# Nanobody substitutions on a charged helical face of a PaREP1 protein

The site on this PaREP1 domain-containing protein from Thermoproteus posed a problem of mixed chemistry. Its helices presented glutamates and arginines beside valine, leucine and aromatic side chains, so a nanobody had to cover nonpolar surface without stranding nearby charges. All structures and binding outcomes here were computed predictions, not measurements.

Target sequence: MVCERWERLMQQAERQGNKGKALEFKEKLVECLVYQTRSLVAERRLDEAEALIKQGRDVAKKYGIEELSFHLDLAEREIKAIRERRAKATAQSS

Starting nanobody: QVQLVESGGGLVQAGASLRLSCAASGSTLRLLFADMGWYRQAPGKQRELVAAISWDGRTTNYADSVKGRFTISRDRAKNMVYLQMNSLKPEDTAVYYCNFRANWGSVSEESWGQGTQVTVSS

Here is the predicted structure of the unmutated complex.
């Protein structure tokens, strides 16, 4: 699983009662998921990007991370826009 | 959930300098890939771009009217954006607004501060 290391570290810090480290690892988990999604979209690896968005939404729901959902919603909207653009271009050239 | 607060405006004479600051508060995770900028609006005119800086700080863009006089910078660790304004002219008189823009290619979201007044007397 992409970015799973940060999730494991966050959970370990929570079990140890280390709220400061748990927050730090939560931020790294969000940053990792958003960065990887952004990279996949930039490389036009859209099916992989959608799979990561699904994973990221599960993470956002599990931990109540609204900021992660914000970025993933923008990423999904961009993927849809790219695909609509491609479909329109294909229809006009055929 | 991100609030942008501008500061550093005031009344100065032509030729003086001012440094504007923009503090981003609230959930700073929304700013991970945000481009930041300064816009200005004089009475009766449209809001115009003054300077912009990319999310990673590597790319800057300036209005032609301020090139060589104004410098935008950011401190990602403190979630601060700055506008150093040198050699100020009466034409620079305006309300200056901080802006963030979460860009995903053709899709984006924007947020604005309340503004800070800059007045340059001749």
């Amino acid at each position: 699983m992409v970015c799973e290391r940060w999730e494991r570290l966050m959970q370990q810090a929570e079990r140890q009662g280390n709220k400061g480290k748990a927050l730090e690892f939560k931020e790294k988990l969000v940053e990792c998921l958003v960065y990887q999604t952004r990279s996949l979209v930039a490389e036009r690896r859209l099916d992989e990007a959608e799979a990561l968005i699904k994973q990221g939404r599960d993470v956002a729901k599990k931990y109540g991370i609204e900021e992660l959902s914000f970025h993933l919603d923008l990423a999904e909207r961009e993927i849809k826009a790219i695909r609509e653009r491609r479909a329109k271009a294909t229809a006009q050239s055929s | 959930q991100v609030q942008l607060v501008e500061s550093g405006g005031g009344l100065v004479q032509a030729g003086a300098s001012l440094r504007l600051s923009c503090a981003a508060s609230g959930s700073t995770l929304r700013l991970l890939f945000a481009d930041m900028g300064w816009y200005r609006q004089a009475p009766g005119k449209q809001r115009e771009l003054v300077a912009a800086i990319s999310w990673d700080g590597r790319t800057t863009n300036y209005a032609d009217s301020v090139k060589g006089r104004f410098t935008i910078s950011r401190d990602r660790a403190k979630n601060m954006v700055y506008l150093q304004m040198n050699s100020l002219k009466p034409e620079d008189t305006a309300v200056y607004y901080c802006n963030f823009r979460a860009n995903w290619g053709s899709v984006s979201e924007e947020s604005w501060g309340q503004g800070t007044q800059v007045t340059v007397s001749s």

Numbering ran sequentially along each chain, without an antibody scheme. Initially, the binder's CDR1 loop lay against target residues from Glu27 to Arg38 and from Glu67 to His71, while CDR3 reached from Arg38 and Phe70 to Arg85. Each variant was built on the running best, at first the starting nanobody, and compared with it.

## The CDR1 and CDR3 contact patches

The variant with leucine 29 to isoleucine and phenylalanine 33 to isoleucine showed a predicted loss of affinity. Binder Leu29 had rested on target Glu27 and Glu67, and Phe33 on target Val34, Tyr35 and Arg38. No reliable pose emerged, so a poorer fit of the branched isoleucines was only a possibility.

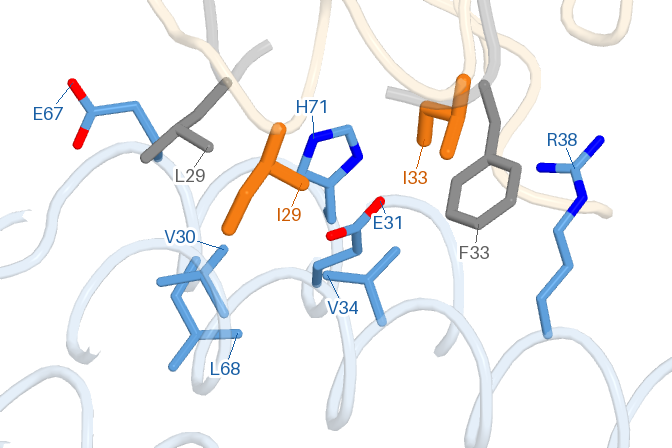
Isoleucines 29 and 33 overlaid on the earlier pose near target Val34, Arg38 and Glu67, with old side chains gray, new ones orange and target residues blue. Throughout, dashed lines are the polar contacts of just the one model drawn; the description keeps to bonds found in a majority of the models.

Serine 106 to aspartate, valine 107 to aspartate and glutamate 109 to tryptophan: predicted binding deteriorated sharply. Binder Ser106 had hydrogen-bonded to target Glu78 and Arg85, Val107 had touched target Arg77 and Glu78, and Glu109 had paired with Arg77. The pose was uncertain, but Glu78 may have repelled the new carboxylates.

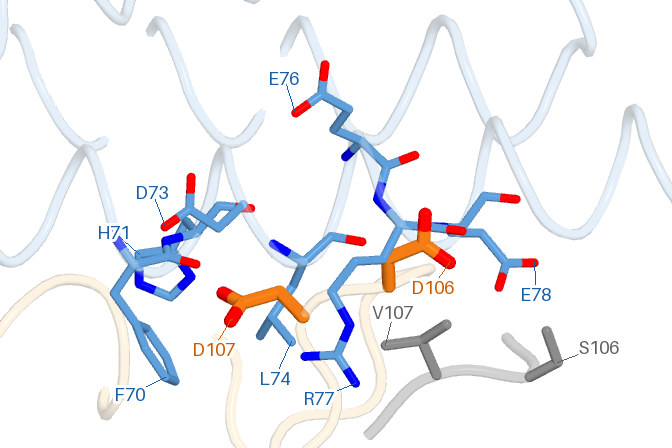
Aspartates 106 and 107 overlaid on the earlier pose near target Arg77 and Glu78.

The tryptophan 104 to glutamine variant was predicted to bind the target better and became the running best. Glutamine kept the CDR3 contacts with target Arg38, Leu74, Ala75 and Glu78 but gave up Thr37 and Val41, and hydrogen bonds from binder Ser27 and Val107 disappeared. Lost contacts could not explain a gain, though a flexible amide plausibly suited these charged neighbors better than a bulky indole.

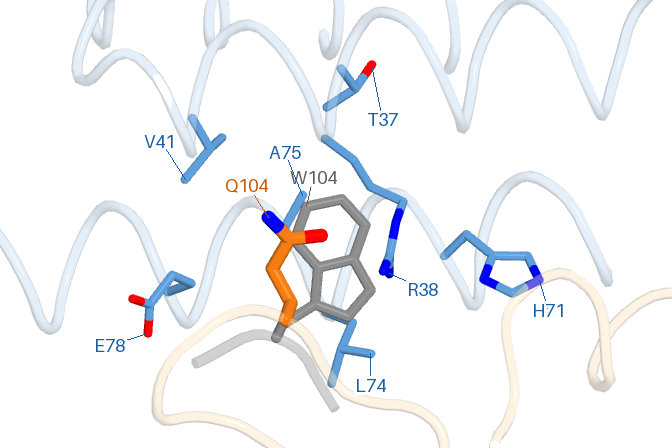
Tryptophan 104 to glutamine among target Arg38, Val41, Leu74 and Glu78.

Carrying phenylalanine 33 to leucine and serine 106 to glutamine, the binder was severely impaired in predicted binding. The substitutions removed the ring on target Tyr35 and the short hydroxyl side chain by target Glu78 and Arg85. Without a dependable pose, their effects could not be separated.

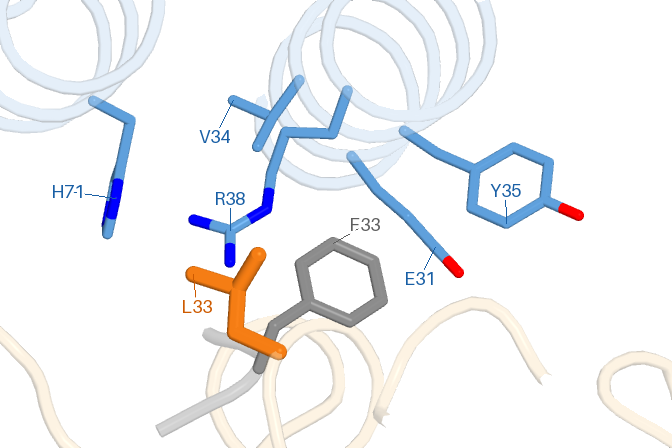
Phenylalanine 33 to leucine near target Val34, Tyr35 and Arg38.

## Around target Phe70 and Leu74

Introducing arginine 30 to tyrosine and alanine 102 to valine raised predicted binding greatly, and both were carried forward. Binder Arg30 had touched target Phe70 and, in the running best, formed a salt bridge with target Glu66. Tyrosine instead lay against Glu66, Glu67 and Phe70. Position 102 moved from target Phe70 to Leu74, and binder Ser27 regained its hydrogen bond to Glu67. Better nonpolar coverage may have outweighed the salt bridge, though neither substitution was isolated.

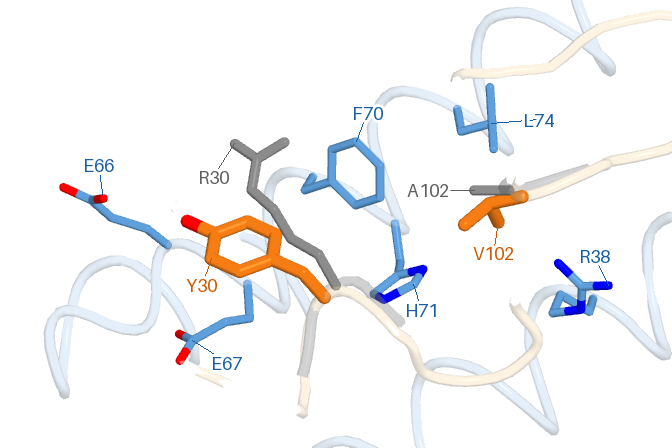
Arginine 30 to tyrosine and alanine 102 to valine near target Glu66, Phe70 and Leu74.

The variant with tyrosine 30 to arginine, valine 102 to proline and glutamine 104 to tryptophan showed a large predicted loss of affinity, with no trustworthy pose. It undid two retained substitutions, removing the binder's ring on target Phe70 and a hydrogen bond that Gln104 now made to target Arg38. Proline may also have constrained CDR3 beside target Leu74.

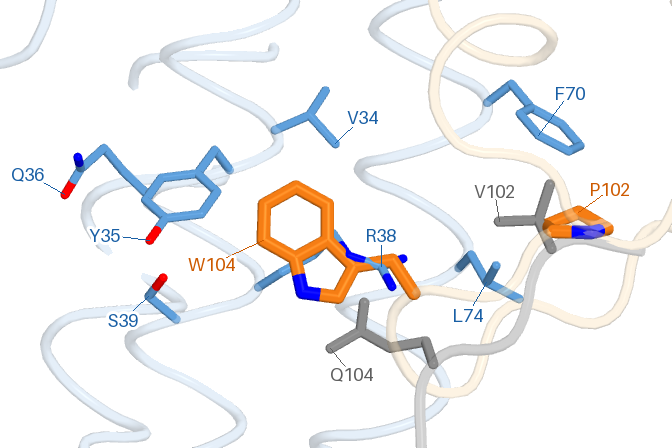
Tryptophan 104 and proline 102 overlaid on the earlier pose near target Arg38, Phe70 and Leu74.

## CDR3 and the flanking target arginines

Serine 106 to tyrosine and valine 107 to isoleucine: predicted binding fell far below the running best. Binder Ser106 had bridged target Glu78 and Arg85, while Val107 sat against target Leu74, Arg77 and Glu78. Larger side chains may have crowded this helix, although no clear pose was available to show it.

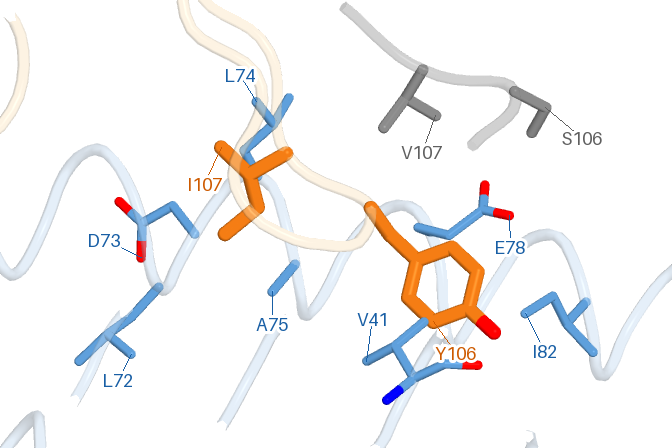
Tyrosine 106 and isoleucine 107 overlaid on the earlier pose near target Leu74 and Glu78.

The variant combining arginine 58 to serine, asparagine 103 to glycine and glutamate 110 to aspartate was predicted to bind better and became the running best. Binder positions 58 (CDR2) and 110 made no consistent target contact before or after, and Gly103 kept the backbone hydrogen bond to target Arg38. Binder Gln104 switched its hydrogen bond to the Arg38 backbone and traded target Leu74 and Ala75 for Val41, while Phe33 reached target Glu31. Glycine may have let the loop settle, but the credit belonged to the set.

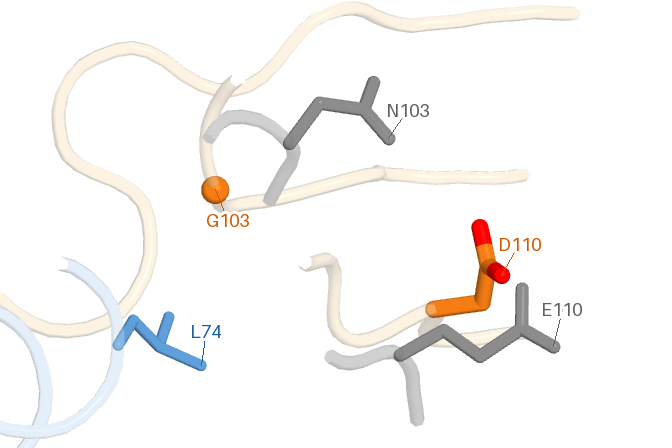
Asparagine 103 to glycine and glutamate 110 to aspartate, with target Leu74.

Carrying glutamate 109 to valine, the binder was essentially unchanged in predicted binding, and the running best stayed. Valine still touched target Leu74 but lost Phe70 and the salt bridge to Arg77. That ion pair appeared dispensable, perhaps because water competed for both charges.

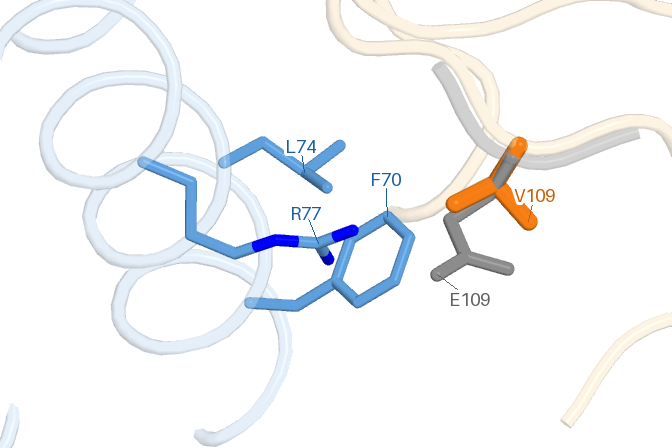
Glutamate 109 to valine near target Phe70, Leu74 and Arg77.

## Target Val30 to Arg38 and the adjoining helix

Introducing phenylalanine 33 to isoleucine and glycine 103 to glutamine lowered predicted binding greatly. Binder Ile33 kept target Tyr35 and Arg38 but lost Glu31 and Val34. Gln103 preserved its backbone bond to Arg38, yet neighboring Gln104 lost its hold on Arg38 and Val41. Both loops seemed to fit this helix less closely.

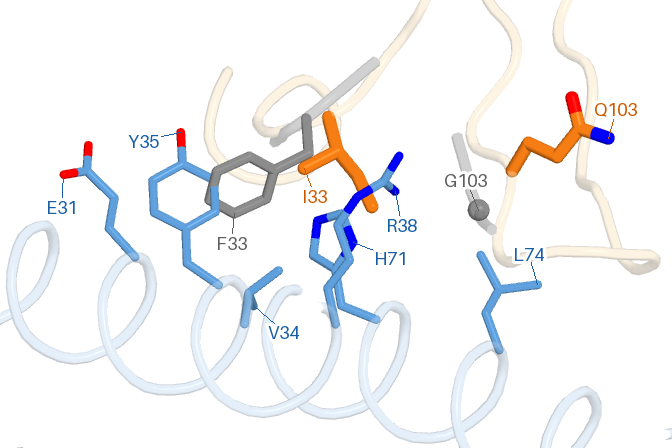
Phenylalanine 33 to isoleucine and glycine 103 to glutamine near target Val34, Tyr35 and Arg38.

The variant with leucine 32 to threonine and glutamine 104 to glycine showed a steep predicted loss of affinity. Binder Leu32 had covered target Val30, Glu31 and His71, and Gln104 had engaged target Arg38 and Val41. The pose was unresolved, but shortening both probably left too little contact surface.

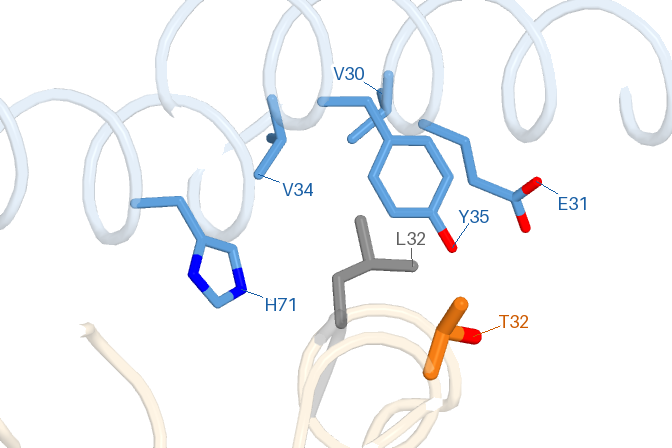
Leucine 32 to threonine near target Val30, Glu31 and His71.

Leucine 29 to isoleucine and phenylalanine 33 to tyrosine: predicted binding deteriorated markedly. Binder Ile29 lost target Glu27, Tyr33 lost target Glu31 and Tyr35, and Leu32 left target Val30 and His71. Although Gln104 gained target Leu74 and Glu78, the losses suggested that CDR1 was sensitive to small changes in shape.

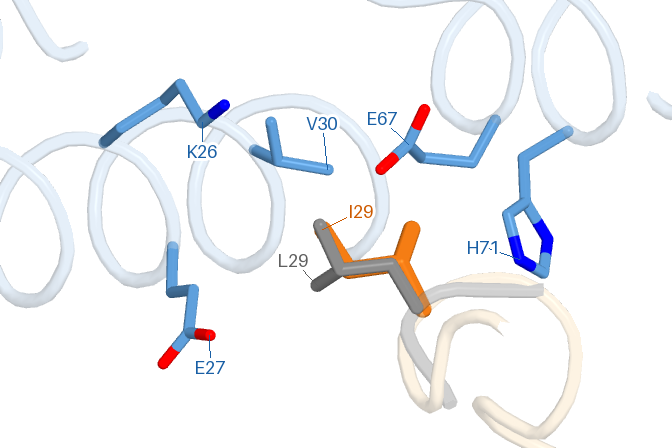
Leucine 29 to isoleucine near target Glu27, Val30 and Glu67.

The variant with serine 27 to alanine, phenylalanine 33 to tryptophan and serine 106 to proline was predicted to bind much worse and could not be placed reliably. It removed the binder hydroxyls facing target Glu67 and Glu78 and enlarged the ring against target Val34. Proline also lacked a backbone NH to donate to Glu78. Any of these could have contributed.

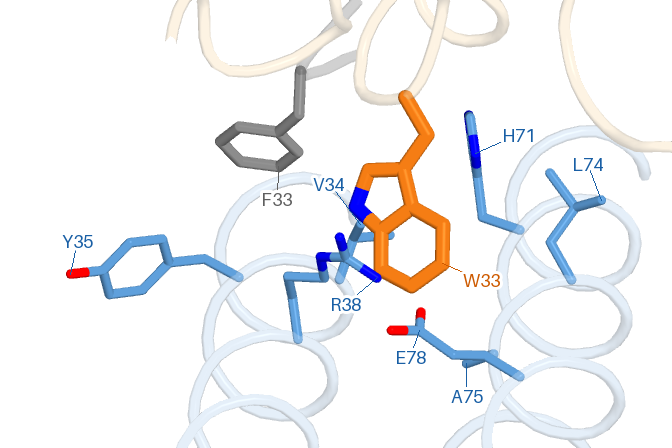
Phenylalanine 33 to tryptophan near target Val34, Tyr35 and Arg38.

Carrying leucine 29 to valine and glutamate 109 to serine, the binder was strongly impaired in predicted binding. Like isoleucine, Val29 missed target Glu27. Ser109 kept only target Phe70, and binder Val107 lost its backbone bond to target Glu78. Since valine at 109 had been tolerated without the salt bridge, lost packing at either position seemed the likelier cause.

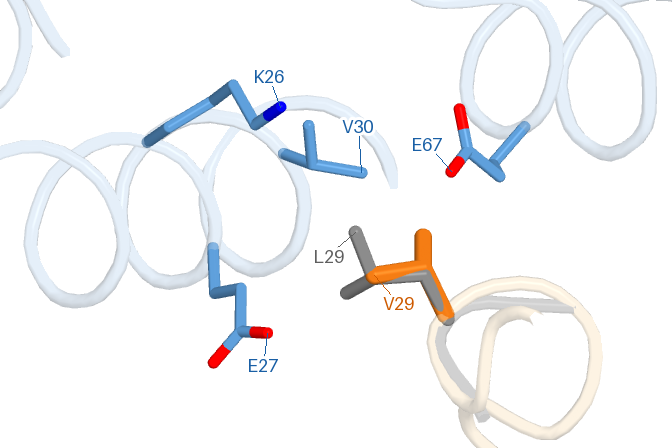
Leucine 29 to valine near target Glu27, Val30 and Glu67.

Introducing phenylalanine 33 to leucine and valine 102 to isoleucine lowered predicted binding. Binder Leu33 lost target Glu31 but kept Val34, Tyr35 and Arg38, adding a backbone hydrogen bond to the last. Val102, which by then rested on target Phe70, gave way to an isoleucine that only grazed Phe70, His71 and Leu74. Extra bulk apparently brought no closer fit.

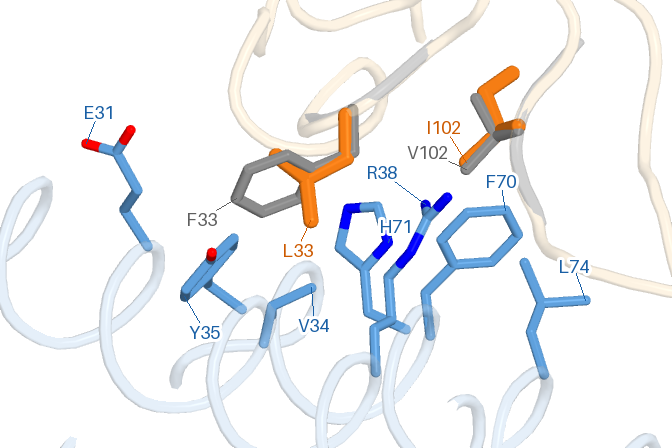
Phenylalanine 33 to leucine and valine 102 to isoleucine near target Tyr35, Arg38 and Phe70.

## Along the target helix from Glu66 to Glu78

The variant with valine 102 to alanine, glycine 103 to serine and serine 106 to leucine showed a large predicted loss of affinity. It shrank the binder side chain on target Phe70, gave up glycine's flexibility and removed the hydroxyl by target Glu78 and Arg85. Leucine could not replace those side-chain hydrogen bonds, though no firm pose confirmed this explanation.

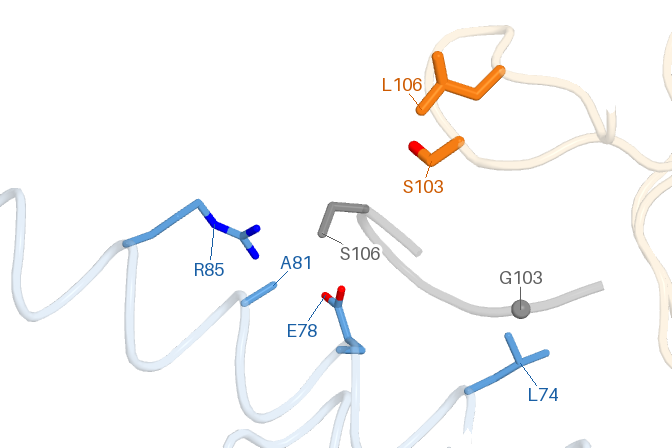
Leucine 106 and serine 103 overlaid on the earlier pose near target Leu74, Glu78 and Arg85.

Tyrosine 30 to glutamate, glycine 103 to glutamate and serine 106 to histidine: predicted binding dropped steeply, leaving no credible pose. Binder Tyr30 had covered target Glu67 and Phe70, where a carboxylate risked repulsion. Disturbing binder Gly103 by target Arg38 or Ser106 by target Glu78 could also have mattered.

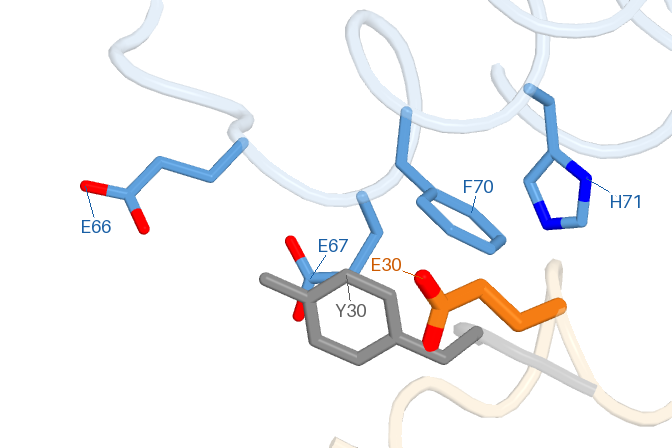
Glutamate 30 overlaid on the earlier pose near target Glu66, Glu67 and Phe70.

The variant with leucine 29 to tyrosine and leucine 32 to phenylalanine was predicted to bind far worse. Binder Tyr29 kept only target Glu67, losing the backbone bond to His71, and Phe32 kept only target Glu31. Binder Phe33 and Trp55 gained contacts, but Ser27 and Tyr30 left Glu67, suggesting that the rings displaced CDR1.

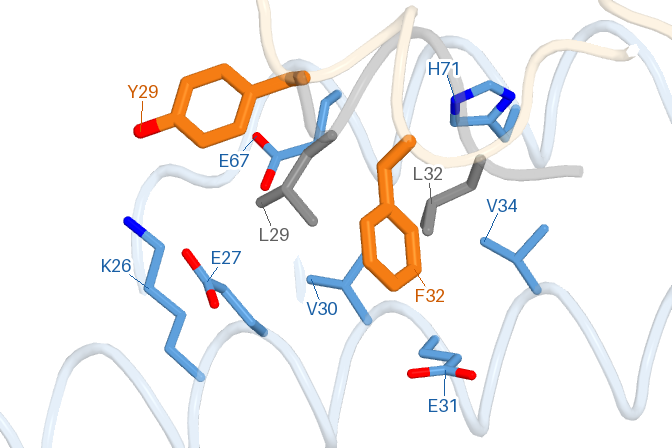
Leucine 29 to tyrosine and leucine 32 to phenylalanine near target Val30, Glu31 and Glu67.

Carrying serine 27 to glycine, tyrosine 30 to phenylalanine and phenylalanine 33 to tyrosine, the binder was greatly impaired in predicted binding. Binder Gly27 lost the hydrogen bond to target Glu67. Phe30 still covered target Phe70 but lost the backbone bond to His71, and Tyr33 again missed target Glu31 and Tyr35. Keeping both positions aromatic was apparently not enough.

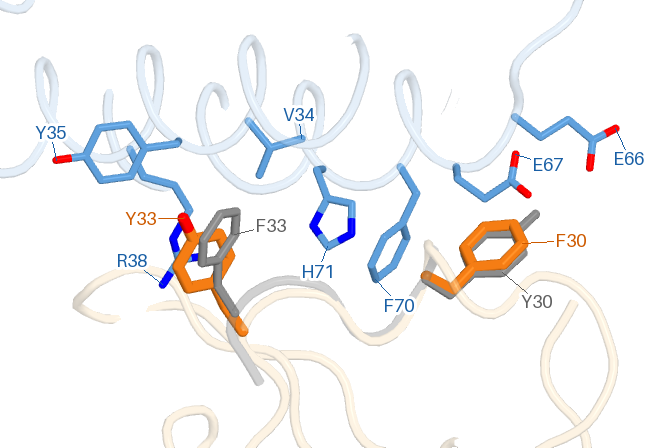
Tyrosine 30 to phenylalanine and phenylalanine 33 to tyrosine near target Tyr35, Glu67 and Phe70.

## The whole interface

The best design carried Tyr30, Ser58, Val102, Gly103, Gln104 and Asp110. It had a confidently modelled interface and was predicted to bind far better than the start.

Final nanobody: QVQLVESGGGLVQAGASLRLSCAASGSTLYLLFADMGWYRQAPGKQRELVAAISWDGSTTNYADSVKGRFTISRDRAKNMVYLQMNSLKPEDTAVYYCNFRVGQGSVSEDSWGQGTQVTVSS

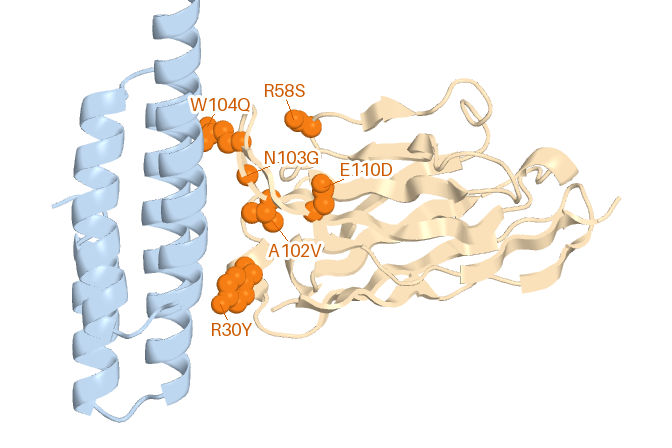
The final complex, with target pale blue, binder pale orange and side chains that differ from the start as orange spheres.

In CDR1, the predictions favored Ser27 bonding to target Glu67, leucines at 29 and 32 around target Val30, Tyr30 on target Phe70, and Phe33 across target Glu31 to Arg38. In CDR3, they favored compact Val102 on Phe70, Gly103 and polar Gln104 at Arg38, small, hydrogen-bonding Ser106 between target Glu78 and Arg85, and Val107 against target Leu74. Position 109 did not need its charge.

The predictions disfavored tryptophan at 104, and combinations that replaced Phe33 or Ser106, put beta-branched or aromatic residues at 29 or 32, or set carboxylates beside the target's glutamates. Only the substitutions at 104 and 109 were ever tested alone, so the other preferences remained inferences from combined changes.